# Designing a nanobody against an IS110 family transposase

The target is an IS110 family transposase from Hyphomicrobiales, possibly a single domain of it.

Target sequence: MTTGDRPELKPVNVGAAAIDIGSKMHMAAVNPACTDIPVRTFGTFTEDLHHLTDWFKACGVTSVAMESTGVYWIPVYEILEQRGFEVILVNARYAKNVPGRKSDVSDAAWLRQLHSYGLLRGSF

Starting nanobody, numbered sequentially along the chain: DVQLVESGGGSVQAGGSLRLSCAASGKTDSILMVGWFRQAPGKEREGVAAGFTAIPKTYYADSVKGRFTVSLDNAENTVYLQMNSLKPEDTALYYCAAGEGLRSRPLRPRYYDYWGQGTQVTVSS

Backbone model:
Amino acid sequence: MTTGDRPELKPVNVGAAAIDIGSKMHMAAVNPACTDIPVRTFGTFTEDLHHLTDWFKACGVTSVAMESTGVYWIPVYEILEQRGFEVILVNARYAKNVPGRKSDVSDAAWLRQLHSYGLLRGSF
Amino acid sequence: DVQLVESGGGSVQAGGSLRLSCAASGKTDSILMVGWFRQAPGKEREGVAAGFTAIPKTYYADSVKGRFTVSLDNAENTVYLQMNSLKPEDTALYYCAAGEGLRSRPLRPRYYDYWGQGTQVTVSS
């Protein structure tokens, strides 16, 4: 392997976004090329989820990966599907097992990165 | 691991009905998505119907809407496919499938982790 000259992997899904689902709040990530603040937190109430999906639309999001271990993903799924996004709920342990995560990347940003490169199970 | 066993296939005249069952066993708590697929000789496996274990949403291929109904009995770990107004074109090997992930467009076979052996449905004119 030659070092230093090899380009980074190129995304196959530039409209990829991700949400790390929580019980009290959600952390959402979009393509960093879209905005100076590509990782934001949102509340869990319906109006918060509409603000989240408005932001996704403004950033050109088309497909959203979510990670959750409980039932808190359900209202998010309903609103995302209603608003026309493709939605993927991944097994909570999958993103942890993919090598190459940089130490300063949030869980939501990592999941979005995996999604953008087509690295989530069954992406093709 | 999850094991899926289909039953209820058979031969029926056009216009008739069949009910397929799929019994799931093993580590079923991780299953979020269930589906029915079918494959006729010389054709690709195609999605027929799907549902989610956590919410009452169902999805159908256009060719079966209004005729087929998928339902889930979580207490019995069983998925059903009620097939009404059967047509010769419905003749196929029917498969039950289960997924640990969930997709909003769930009629694609590659999204499913576990598969049954299949049960034959034959619809004669």

All structures and binding outcomes here are computed, not measured.

1. Q: Binder R103, in CDR3, rests against target I88 and hydrogen-bonds to the backbone of target R121 and G122. What does R103W do? A: The design is predicted to bind much more weakly than the parent sequence, here the starting nanobody. No reliable pose emerges. A rigid indole probably cannot reproduce arginine's reach and hydrogen bonding.

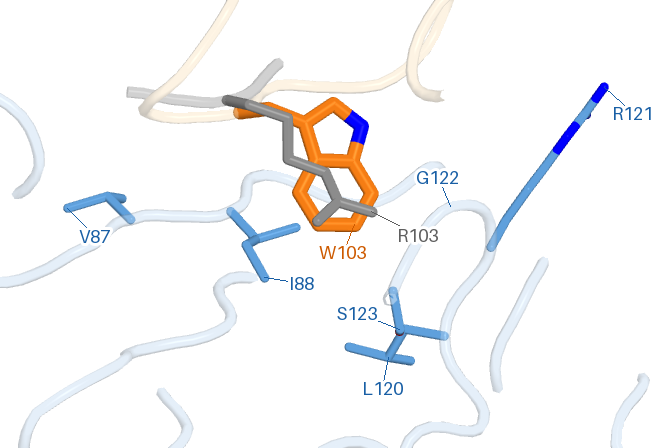
R103W is laid onto the parent's pose near target I88, R121 and G122, with the old side chain gray, the new one orange and target residues blue. Here and below, any dashes link polar atoms that lie close in one sampled model; the text follows the consensus of the predictions, so the two can differ.

2. Q: Binder L32, in CDR1, touches target L89, while CDR3 residue R110 contacts target F124 and hydrogen-bonds to its backbone. How does L32I+R110E fare? A: The calculation strongly disfavors it and cannot place the binder with confidence. The altered hydrophobic shape, the reversed charge or both could be responsible.

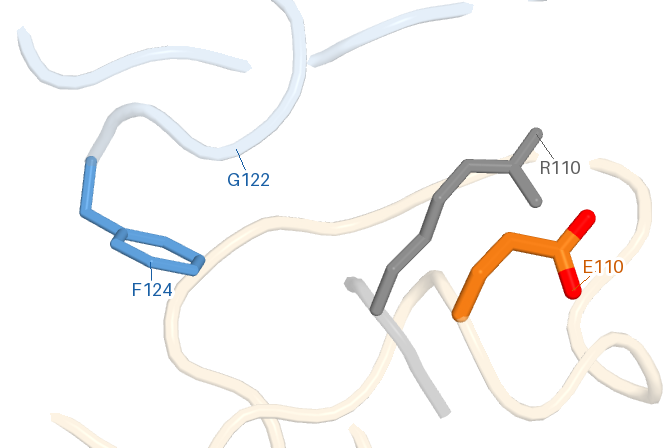
R110E is shown with target G122 and F124.

3. Q: Binder F52, in CDR2, lies against target Y77. What happens with F52Y? A: It is predicted to impair binding severely, leaving the pose uncertain. Only a hydroxyl is added, so the site may lack room or a partner for a polar group.

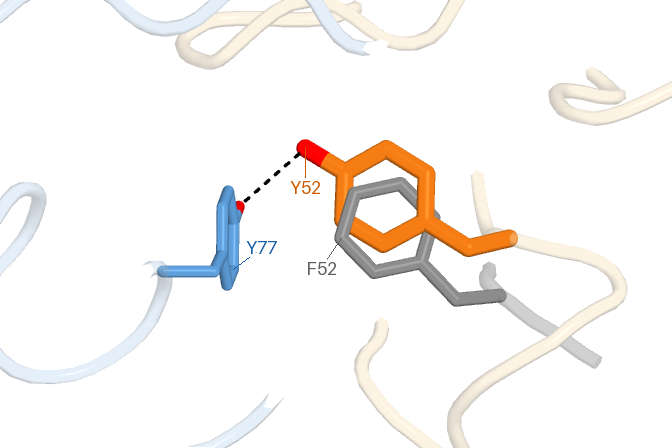
F52Y appears beside target Y77.

4. Q: Binder S104, in CDR3, touches target Y77 and V87 and hydrogen-bonds to the V87 backbone, including through its own main chain. What is the effect of S104I? A: Much weaker binding is predicted, with no dependable pose. A larger, branched side chain probably crowds this close approach to the target's strand, and it lacks serine's hydroxyl.

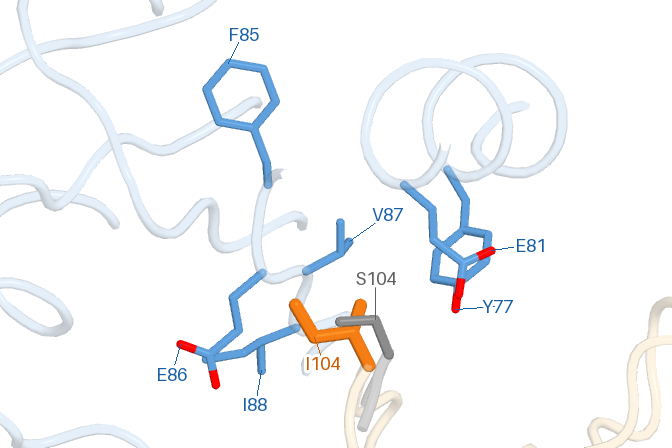
S104I is overlaid on the parent's pose near target Y77, E86 and V87.

5. Q: Binder I55, in CDR2, sits against the target's helical residues I74 and Y77. What does I55V change? A: The design is predicted to bind more weakly. Valine touches target W73 and I74 but leaves Y77. Elsewhere, binder Y59 settles against target E81, and binder R103 loses its hydrogen bond to target R121. The shorter side chain may fill the space beside the helix less well.

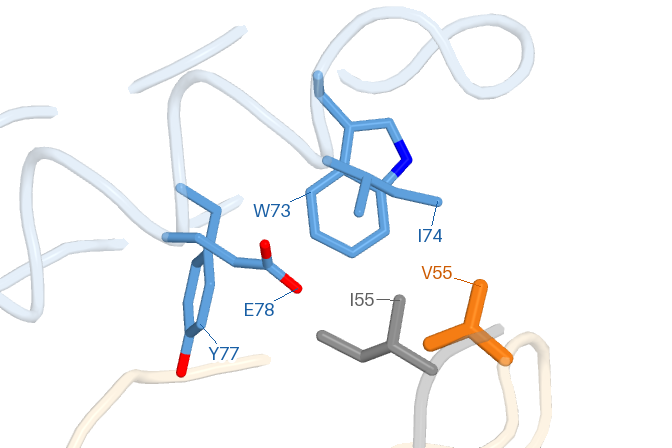
I55V is shown among target W73, I74, Y77 and E78.

6. Q: Binder S104 meets target Y77 and V87, and binder R110 meets target F124. What comes of S104L+R110S? A: The pair is heavily disfavored by the calculation, and the binding mode is unresolved. Crowding at 104 would agree with design 4, although the loss of arginine may also contribute.

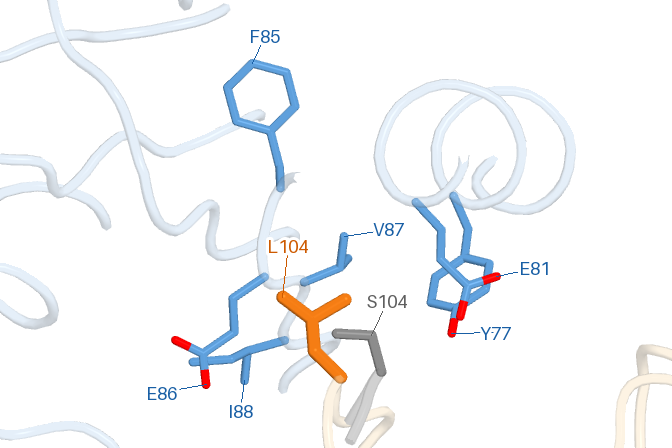
S104L is superimposed on the parent's pose near target Y77, E86 and V87.

7. Q: In CDR3, binder G101 only grazes target L89, and binder Y111 lies against target G122. How does G101E+Y111F compare with the parent sequence? A: It is predicted to impair binding, and its pose is unreliable. A charge near hydrophobic target residues may be costly, but the missing tyrosine hydroxyl could matter too.

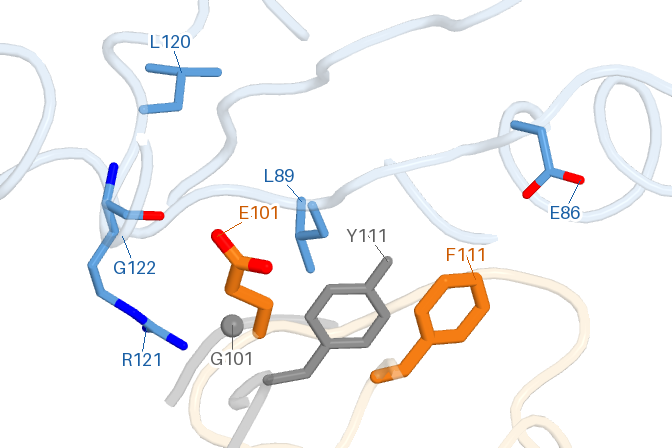
G101E+Y111F is drawn with target E86, L89, L120, R121 and G122.

8. Q: Binder R105, in CDR3, runs alongside E86 on the target's strand. What does R105I do? A: The design is predicted to bind far more weakly, with no convincing placement. Isoleucine probably suits this acidic neighbor poorly compared with a long, positively charged side chain.

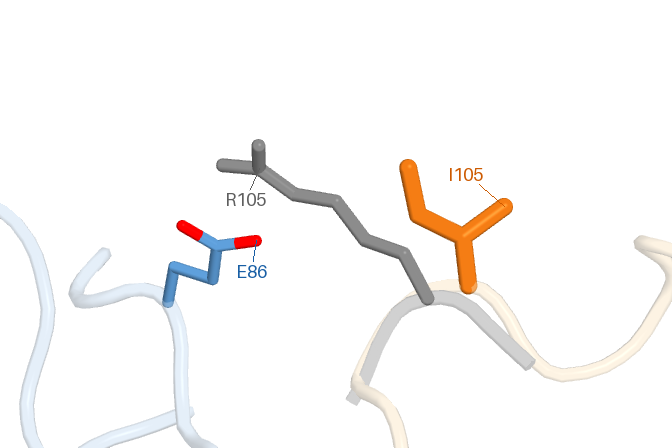
R105I appears next to target E86.

9. Q: Binder L102, in CDR3, nestles among target W73, Y77 and L89, and its main chain hydrogen-bonds to that of L89. What follows from L102H? A: A large loss of binding is predicted, and the complex is poorly defined. A flat, polar imidazole is likely a poor substitute for leucine on this hydrophobic patch.

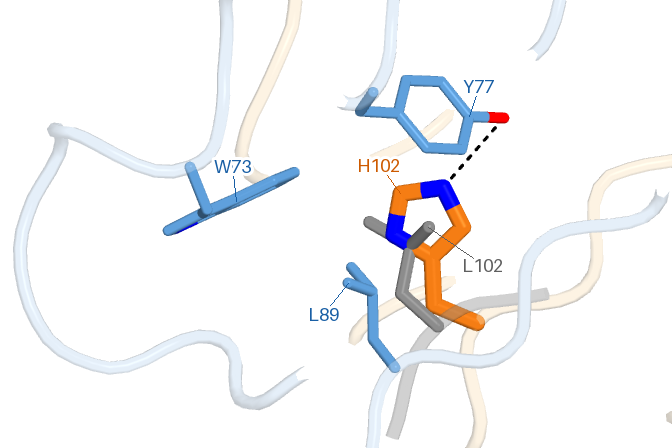
L102H is shown with target W73, Y77 and L89.

10. Q: Binder L102 contacts target W73, Y77 and L89, and binder Y111 contacts target G122. How does L102M+Y111D perform? A: The calculation strongly disfavors it and finds no trustworthy pose. Methionine stays hydrophobic but changes shape, while aspartate replaces a ring with a negative charge near target E86. Either could explain the result.

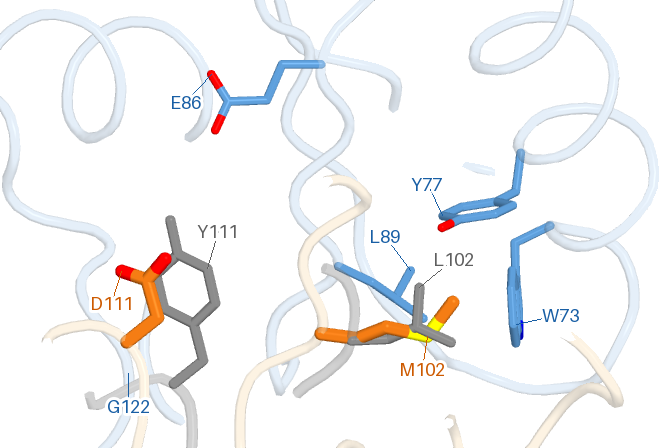
L102M+Y111D is drawn with target W73, Y77, E86, L89 and G122.

11. Q: Binder Y59, in CDR2, hydrogen-bonds to target Y77 and E81, and binder Y111 touches target G122. What is the outcome of Y59H+Y111V? A: Binding is predicted to be much weaker, and the pose is in doubt. Histidine may fall short of tyrosine's partners, but its effect cannot be separated from losing the ring at 111.

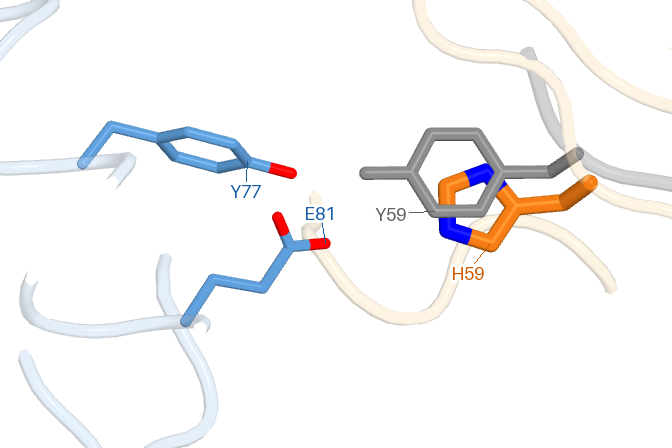
Y59H appears with target Y77 and E81.

12. Q: Binder A54, in CDR2, touches target W73, and binder S104 fits against target Y77 and V87. What does A54Y+S104K bring? A: It is predicted to impair binding greatly, with no settled pose. Both mutations enlarge small interface residues, so crowding is plausible at either site. Design 4 gives independent reason to suspect 104.

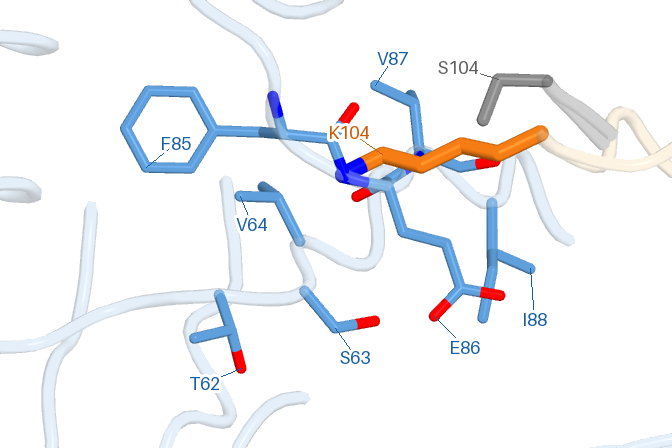
S104K is laid onto the parent's pose near target F85, E86, V87 and I88.

13. Q: The phenol of binder Y59 reaches target Y77 and E81. What happens with Y59N alone? A: The design is disfavored by the calculation, and its placement is uncertain. Asparagine can form hydrogen bonds but is probably too short to make these ones. None of the mutations so far is carried forward.

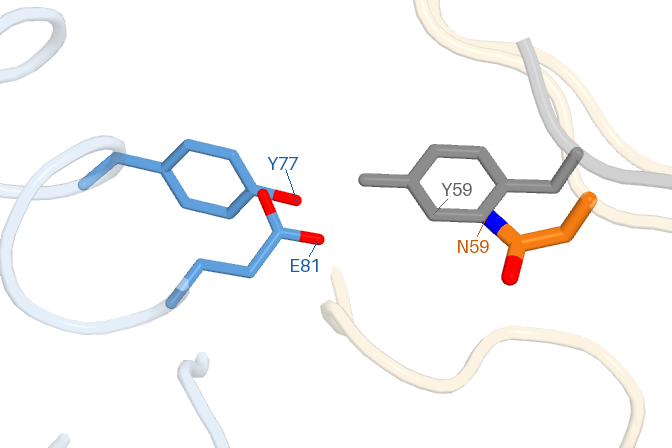
Y59N is shown beside target Y77 and E81.

14. Q: Binder I55 contacts target I74 and Y77. What is the effect of I55Y? A: The design is predicted to bind more tightly and becomes the parent sequence. Tyrosine keeps the contact with target I74, gives up Y77 and hydrogen-bonds to E78. Binder K57 gains a salt bridge to target E78, and binder Y59 leans on target E81. Binder R105 exchanges its packing against target E86 for a hydrogen bond to the target G84 backbone. Tyrosine probably helps by combining a hydrophobic ring with a polar tip that reaches the acid, which valine could not do.

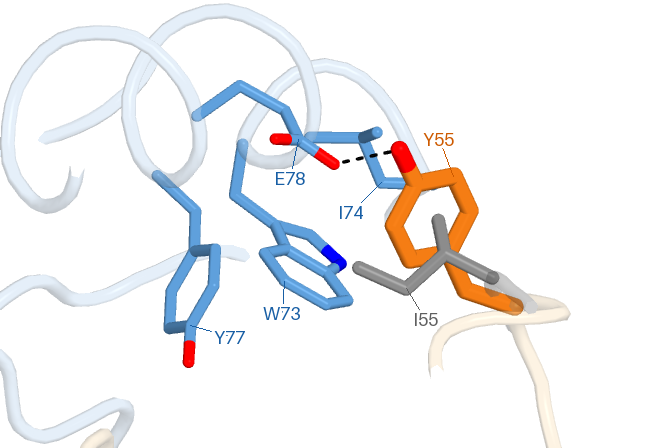
I55Y is drawn among target W73, I74, Y77 and E78.

15. Q: In the new parent sequence, binder G101 just brushes target F124, and binder R110 has no persistent target contact. How does G101L+R110E fare? A: It is predicted to improve binding, and both mutations join I55Y in the parent sequence. Leucine fits against target I88, V90, L120 and R121, while binder E110 makes no lasting contact. Binder K57 also comes to rest on target Y77. Covering a largely hydrophobic patch is the likeliest explanation, though neither mutation is tested alone.

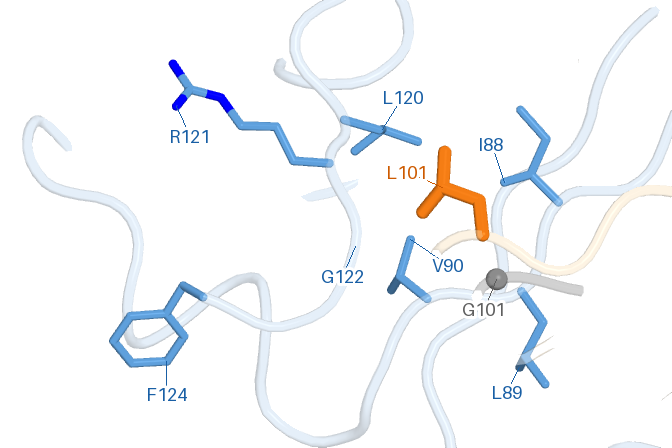
G101L is shown with target I88, V90, L120 and R121.

16. Q: Binder F52 touches target Y77, and binder L101 covers target I88, V90, L120 and R121. What does F52Y+L101E do? A: Far weaker binding is predicted, without a credible pose, so the parent sequence stays. Glutamate probably suits the hydrophobic patch badly despite the nearby arginine. However, F52Y alone is strongly disfavored in design 3 and might account for the loss.

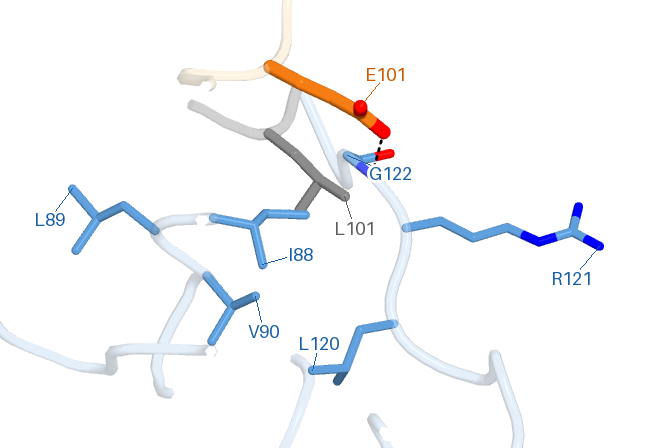
L101E appears with target I88, V90, L120 and R121.

17. Q: Binder Y59 hydrogen-bonds to target Y77 and E81 and rests on E81, while binder L101 contacts target I88, V90, L120 and R121. What results from Y59E+L101G? A: The calculation heavily disfavors the pair, leaving the pose undetermined, and neither is kept. Glutamate may repel target E81, and glycine would uncover the hydrophobic patch. Their separate contributions are unknown.

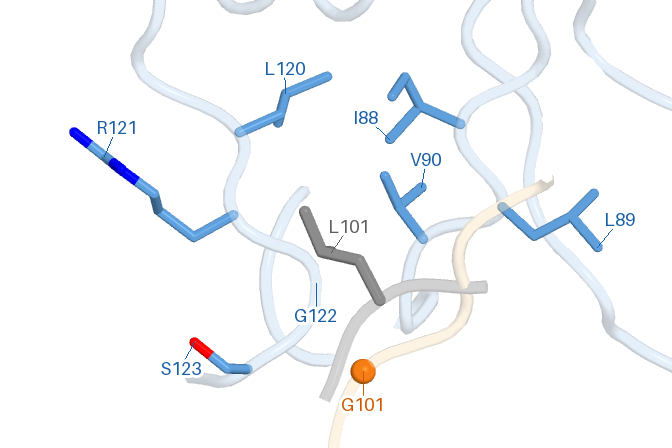
L101G is drawn near target I88, V90, L120 and R121.

18. Q: In this parent sequence, binder R103 lies against target I88 but lacks its earlier backbone hydrogen bonds. What does R103D do? A: The design is predicted to bind much more weakly, has no reliable pose and is dropped. Aspartate likely loses the packing of arginine's long stem and brings a negative charge near target E86. Together with R103W, this suggests a preference for a long, flexible, basic side chain.

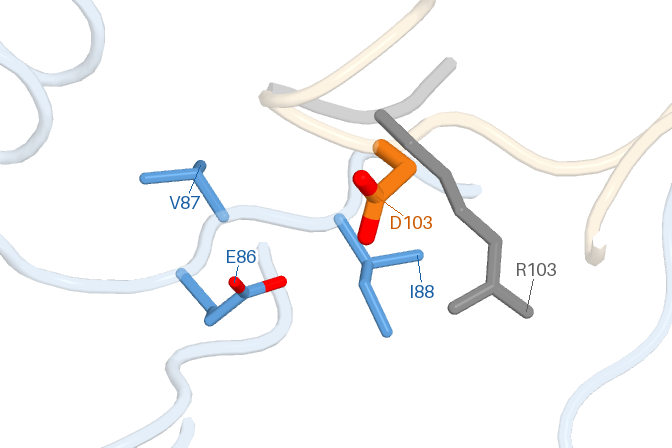
R103D is overlaid on the parent's pose near target E86, V87 and I88.

The best design overall is design 15, which carries I55Y+G101L+R110E. It is predicted to bind far more tightly than the starting nanobody, and its modelled interface is confident.

Final sequence: DVQLVESGGGSVQAGGSLRLSCAASGKTDSILMVGWFRQAPGKEREGVAAGFTAYPKTYYADSVKGRFTVSLDNAENTVYLQMNSLKPEDTALYYCAAGELLRSRPLRPEYYDYWGQGTQVTVSS

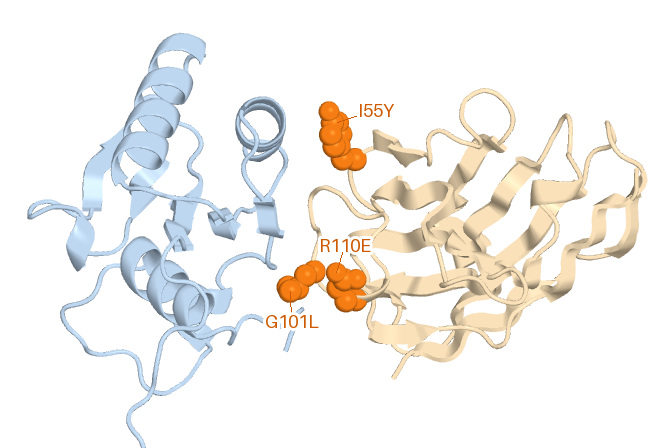
The final complex shows the target in pale blue and the binder in pale orange, with side chains that differ from the start as orange spheres.

What does this target want from a binder? Along its helix, the predictions favor aromatic side chains, with polar tips where acidic partners are within reach. Binder F52 lies against target Y77, and binder Y55 covers target W73 and I74 while hydrogen-bonding to E78. Binder K57 forms salt bridges with target E78 and E81, and binder Y59 hydrogen-bonds to target Y77 and E81.

Along the target's strand, the predictions favor close backbone pairing with hydrophobic packing on either side. Binder L102 and S104 make main-chain hydrogen bonds to target L89 and V87, respectively, with leucine covering the patch at target W73 and Y77 and serine small enough to fit closely. Binder L101 appears well suited to target I88, V90 and L120. Arginine is favored at binder 103, against target I88, and at 105, which forms a salt bridge with target E86 in the final model. Binder Y111 hydrogen-bonds to that same glutamate.

The calculations argue against a hydroxyl at binder position 52, shorter side chains at 55 or 59, histidine at 102, tryptophan or aspartate at 103, bulk at 104 and isoleucine at 105. Acids at 59 and 101 and replacements of Y111 also look unfavorable, though that evidence comes only from paired mutations.